User: The target is a PEGA domain-containing protein: MPASSSKNAGRLIIQRVANLGTGLVLQISIDGKQVATLPRGQTYNGSLLPGQHVVSVLAVPNQLHLLPTQKRLSVQAGQTYSLTAMWQGERLVLM

The starting minibinder is: SFSKSDGEVYGMLVQMRIKLRKLRSGELTAREAEAALLYVLESSGAPQAEEFKAFAEVSKRMGEAEAREPLARFIERLIAFYEQ

The predicted pose of the binder on its target:
């Protein structure tokens, strides 16, 4: 178990929406560190220490030369934060 | 036969629209856009992958400037096909 799985941690769930496209996987980074890649049908589930975090996502392979999409989270212990990565127009969003 | 959910077709369309825009702006070269388009067609199992391979063989004999418009027109036809 990660050190942040204690009673003093928050939980982050990120879903990869089906409409991202079969040929892409979602690369997830937290505070500048890659923590996962999500193929179709998969969900990220991890612990975060309380405080400010930056969650970044990028569709890979990045043949379209897109910039990562970033979202700032203020994490409290015992709270769960659930996000979905999806296309909104021509932009990957995390909401 | 090609059988994809509406969400998967939507993702293909988004990727094709981005490719078209970036090809036209110069953010992608024709070679880059060709490789990216083949990837999405093959990974999706789209029937147009074989037609595109034939197109790409001819296109690769062109210079970058010459290849841009034929590729853009191919992408536009694909977008139109899948938007129906």
């Amino acid at each position: 178990m990660p050190a942040s799985s204690s009673k003093n941690a928050g939980r982050l769930i990120i879903q990869r929406v089906a409409n991202l496209g079969t040929g892409l996987v979602l690369q997830i980074s937290i505070d500048g560190k890659q923590v996962a890649t999500l193929p179709r049908g998969q969900t990220y589930n991890g612990s975060l220490l309380p405080g400010q975090h930056v969650v970044s996502v990028l569709a890979v392979p990045n043949q379209l030369h897109l910039l990562p999409t970033q979202k700032r989270l203020s994490v409290q212990a015992g709270q769960t934060y659930s996000l979905t990565a999806m296309w909104q127009g021509e932009r990957l969003v995390l909401m | 036969s090609f059988s994809k959910s509406d969400g998967e077709v939507y993702g293909m369309l988004v990727q094709m629209r981005i490719k078209l825009r970036k090809l036209r702006s110069g953010e992608l070269t024709a070679r880059e856009a060709e490789a990216a388009l083949l990837y999405v067609l093959e990974s999706s199992g789209a029937p147009q992958a074989e037609e595109f391979k034939a197109f790409a063989e001819v296109s690769k004999r062109m210079g970058e400037a010459e290849a841009r418009e034929p590729l853009a027109r191919f992408i536009e036809r694909l977008i139109a096909f899948y938007e129906q």

Reply: All structures and binding changes here are computed predictions, not lab measurements.

User: Round 1 puts G11P in the binder's first helix. Should it count as a gain-of-binding mutation?

Reply: No, it is predicted to lose binding heavily against the reference, meaning the best design so far. Binder G11 makes a backbone-to-backbone hydrogen bond with target N19. Proline lacks an amide hydrogen and distorts helices, so it may spoil that close approach. The variant has no reliable placement on the target, leaving its contacts unknown.

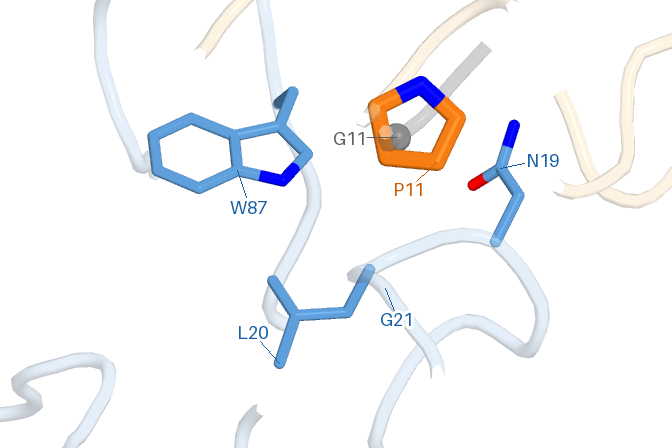
G11P near target N19, L20, G21 and W87, with the old side chain gray, the new one orange and target residues blue. The close-ups each come from a single predicted structure, whose polar contacts are dashed; the text follows the consensus of the predictions, so the two can differ.

User: What would you expect L28Q, in a binder loop, to do to binding strength?

Reply: Probably weaken it greatly. Binder L28 rests against target H65, and with glutamine the binding arrangement becomes uncertain. A polar amide may be a poor substitute for leucine against that ring.

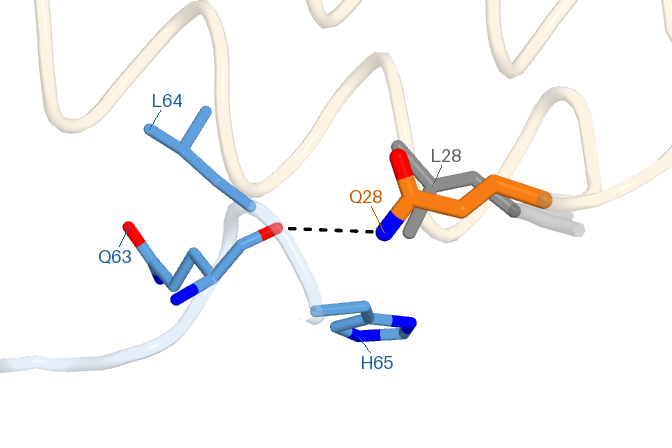
L28Q beside target Q63, L64 and H65.

User: Does L28M, together with E32N in the second helix, tighten or loosen the complex?

Reply: It loosens the modelled complex severely, leaving no trustworthy arrangement. Both original residues meet target H65, though binder E32 only grazes it. Methionine keeps position 28 hydrophobic, so leucine's shape may matter, but E32N could also be responsible.

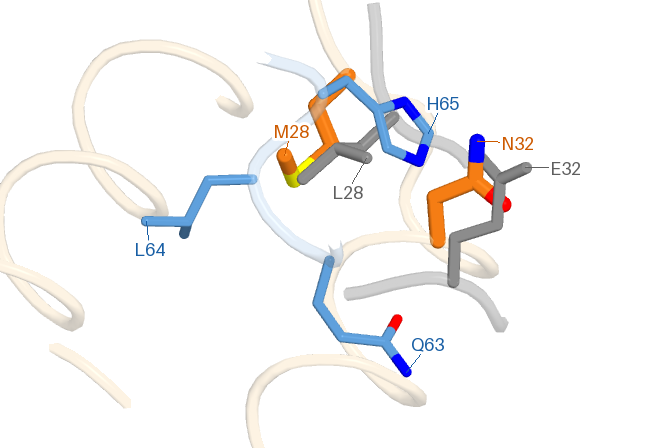
L28M and E32N beside target Q63, L64 and H65.

User: Do K19Y and R21Q, in the first helix, make a better or worse binder?

Reply: A worse one, by prediction. Binder K19 lies against target L64, while binder R21 forms a salt bridge with target E90. Neutral glutamine cannot keep that charge pair, and tyrosine adds bulk. Either could hurt, and the new contacts are uncertain.

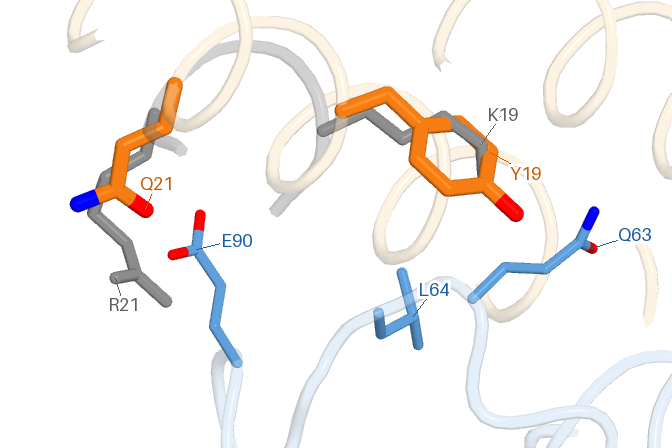
K19Y and R21Q with target Q63, L64 and E90.

User: How do V14T and R17E, on the same helix, alter the interaction?

Reply: The predicted interaction is greatly diminished, with no dependable docking. Binder V14 sits against target W87, and binder R17 brushes target E90. Threonine adds polarity at a hydrophobic contact, while glutamate may repel E90, but their effects cannot be separated.

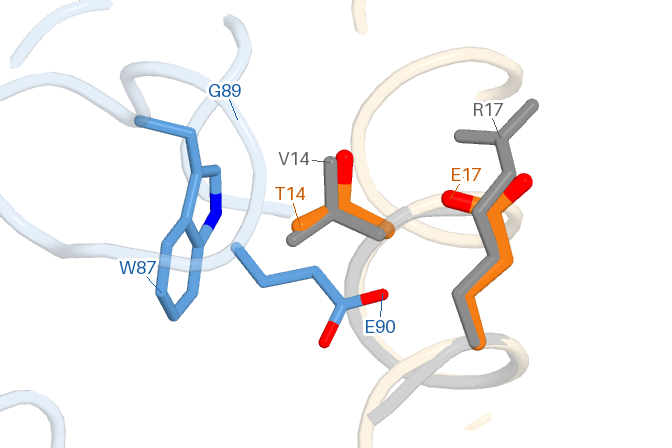
V14T and R17E laid onto the earlier design's pose, with target W87, G89 and E90.

User: Where does R21Y land relative to the reference?

Reply: Far below it in the predictions, without a clear binding mode. This mutation isolates position 21, and tyrosine cannot supply the positive charge that pairs with target E90, suggesting that the salt bridge matters.

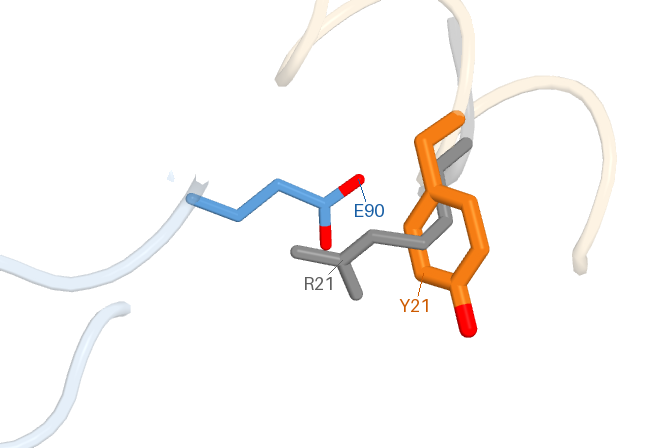
R21Y beside target E90.

User: Should I18R, also in the first helix, be considered a gain of binding?

Reply: No, a large loss is predicted. Binder I18 nestles among target L64, W87 and E90. Arginine might pair with E90, but its long, charged side chain probably suits the hydrophobic neighbours poorly. No convincing complex emerges.

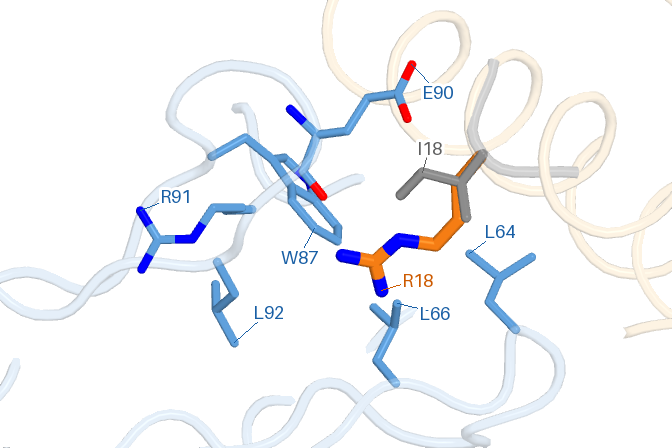
I18R laid onto the earlier design's pose, near target L64, L66, W87 and E90.

User: What do you expect from E32L with S43Q, both in the second helix?

Reply: I expect much weaker binding. Binder E32 only skims target H65, as binder S43 does target T22 and G23. Such light contacts do not explain the loss, and the variant's placement is too uncertain to help.

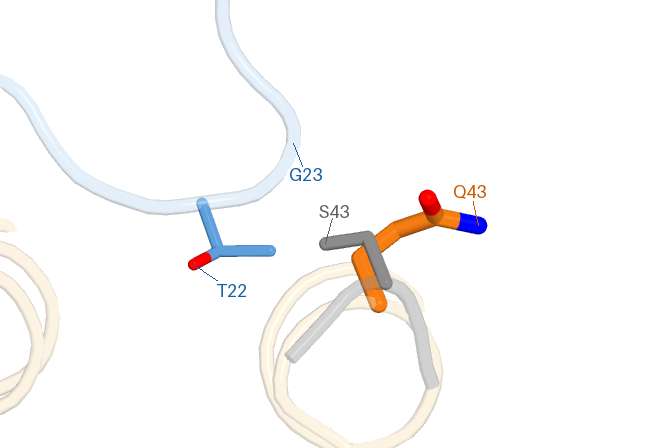
S43Q near target T22 and G23.

User: Does Y39H, in the second helix, tighten or loosen the complex?

Reply: Neither; modelled binding is about the same, so the starting design remains the reference. Like tyrosine, histidine hydrogen-bonds to the backbone of target G23 and lies against G23 and P61. Only the contact with target Q63 disappears, suggesting that a ring able to hydrogen-bond is enough here.

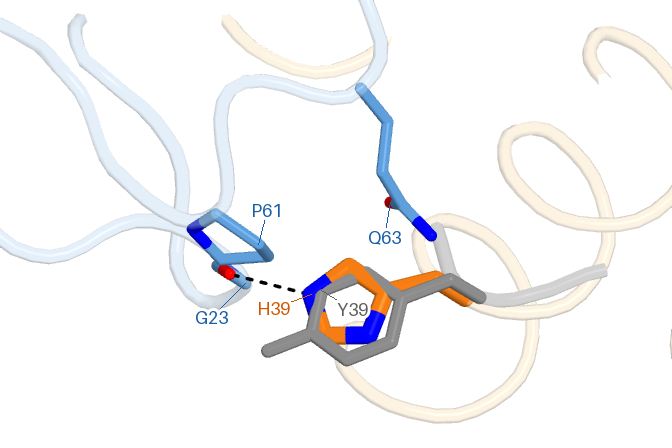
Y39H with target G23, P61 and Q63.

User: Does K4L, in the loop near the binder's N-terminus, make it better or worse?

Reply: Better, by prediction, and this becomes the reference. Lysine and leucine both merely graze target T22. Elsewhere, binder S43 gains a backbone hydrogen bond to T22, while binder E8 loses its packing against target R40 but keeps their salt bridge. The benefit may come indirectly from a small repositioning.

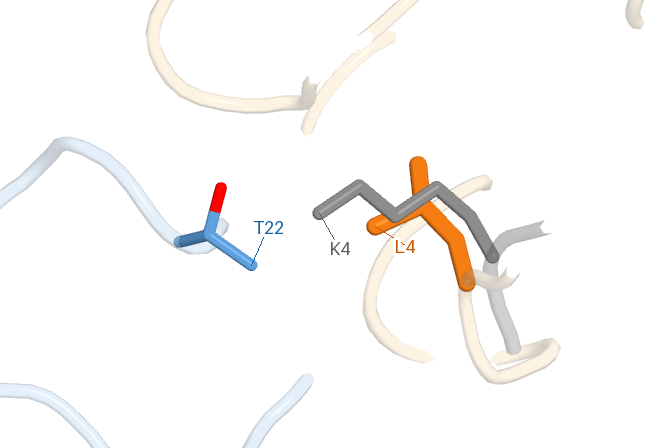
K4L near target T22.

User: With K4L carried forward, how does E8S in the first helix alter the interaction?

Reply: The computed interaction is diminished. Binder E8 contacts target A18 and T22 and pairs with R40, whereas the short, neutral serine hardly reaches T22 or R40. Binder Y10 gains contact with target W87, but binder G11 loses its hydrogen bond to target N19. Glutamate may therefore help hold the helix in place.

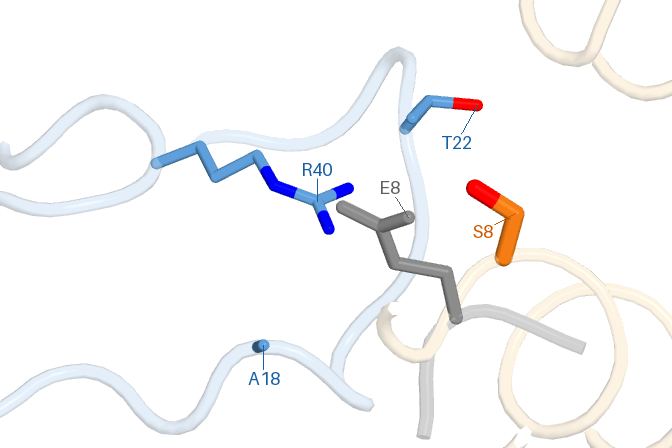
E8S with target A18, T22 and R40.

User: Where does E8K with S43A land against the reference?

Reply: Far below it in predicted binding, with no reliable arrangement. Lysine puts a positive charge by target R40, plausibly turning attraction into repulsion. Alanine might also disturb binder S43's backbone hydrogen bond to target T22, so neither mutation takes sole blame.

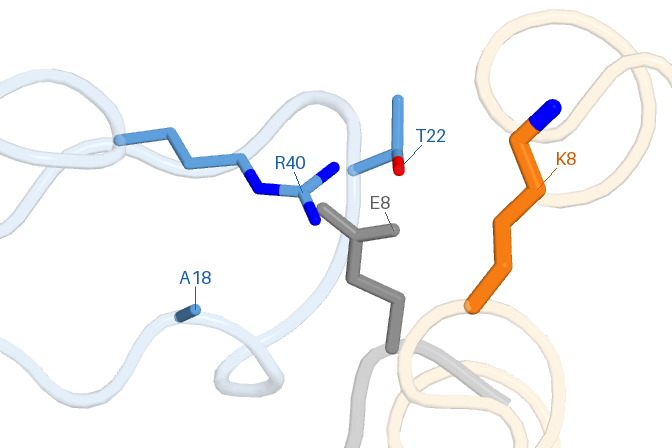
E8K with target A18, T22 and R40.

User: Should the loop pair E27K and L28Y count as a gain of binding?

Reply: No, predicted binding falls sharply, and the new contacts are unresolved. Binder E27 lightly touches target H65, where binder L28 packs. Either charge reversal or tyrosine's bulk could hurt, although every replacement of L28 so far accompanies a large loss.

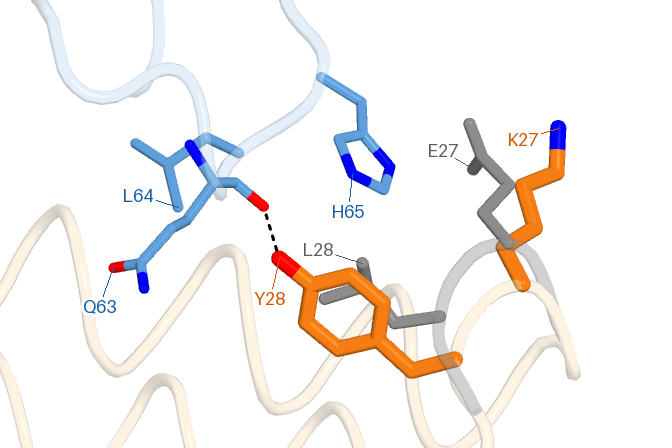
E27K and L28Y near target Q63, L64 and H65.

User: What would you expect E8I to do to binding strength?

Reply: Probably weaken it greatly; the prediction gives no credible docking. Isoleucine could in principle pack against target A18 and T22, but cannot form a salt bridge with R40. Along with the serine and lysine rounds, this points to a need for negative charge here.

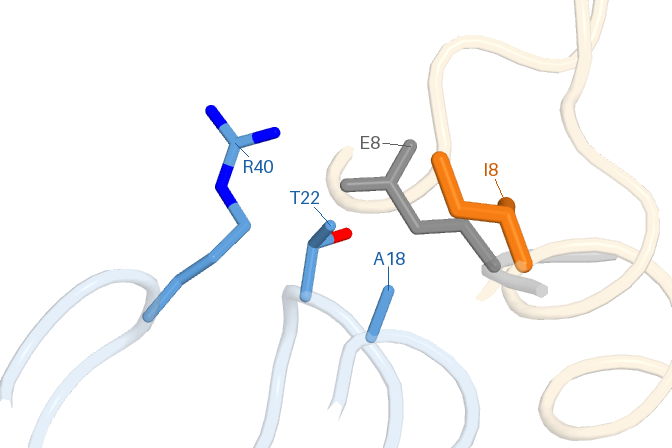
E8I with target A18, T22 and R40.

User: Do M16L and K19M, in the first helix, tighten or loosen the complex?

Reply: They tighten the modelled complex greatly and join K4L in the new reference. Binder M19 lies against target L64 as lysine does, but an uncharged chain probably suits that hydrophobic partner better. Position 16 has no consistent target contact before or after, though leucine might stabilize the helix. Binder L28 gains contact with target L64, binder S44 gains a hydrogen bond to target T22, and binder Y39 loses contact with target Q63. Neither mutation can be credited alone.

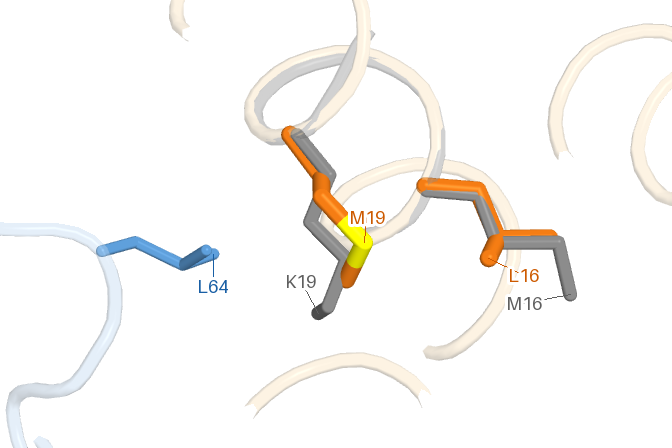
M16L and K19M with target L64.

User: Do Y10R and Q15L, on that same helix, make a better or worse binder?

Reply: A worse one is predicted, so the reference stands. Binder Y10 rests on target N19, which arginine scarcely reaches, while binder L15 keeps glutamine's contacts with target L24 and L64. Binder Y39 regains target Q63, but the hydrogen bonds from binder G11 to target N19 and binder S44 to target T22 disappear. Looser contact around N19 is a plausible cause, though Q15L may contribute.

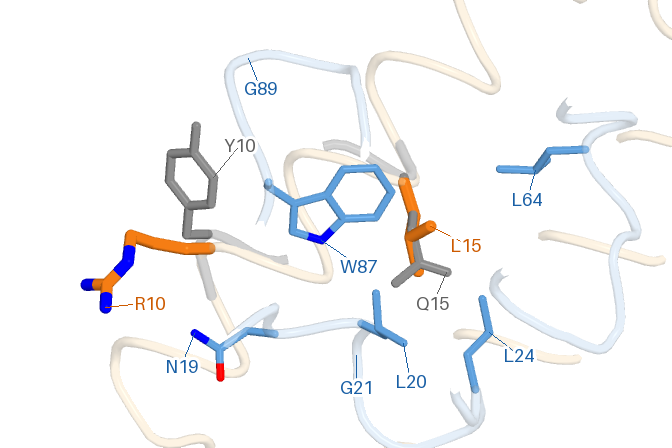
Y10R and Q15L near target N19, L24, L64 and W87.

User: Which design is best overall?

Reply: The one carrying K4L, M16L and K19M, which has a confidently modelled interface and is predicted to bind far better than the start: SFSLSDGEVYGMLVQLRIMLRKLRSGELTAREAEAALLYVLESSGAPQAEEFKAFAEVSKRMGEAEAREPLARFIERLIAFYEQ

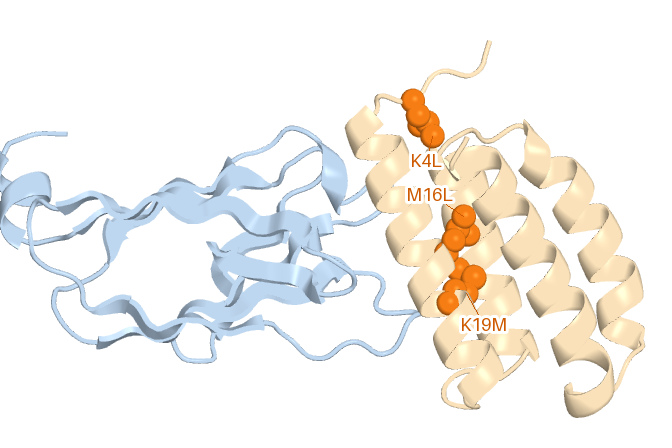
The whole final complex, with the target pale blue, the binder pale orange and side chains that differ from the start as orange spheres.

User: What does this target want from a binder?

Reply: The predictions favor a hydrophobic centre flanked by two salt bridges. Binder V14, I18 and M19 together cover target W87, L64 and L66, with binder Q15 against target L24 and L64. On either side, acidic binder E8 pairs with target R40, and basic binder R21 with target E90.

They also favor keeping binder G11 and Y10 against target N19, and leucine at position 28 against target L64 and H65, whose backbones hydrogen-bond to binder K22. The second helix offers a hydrogen-bonding ring at 39 for target G23 and serines at 43 and 44 for target T22.

The clearest changes to avoid are proline at 11, arginine at 18 and loss of the charge at 8 or 21. Replacing L28 also looks unfavorable, while the preferences at 10, 14, 19 and 43 are less certain because they rest on paired mutations.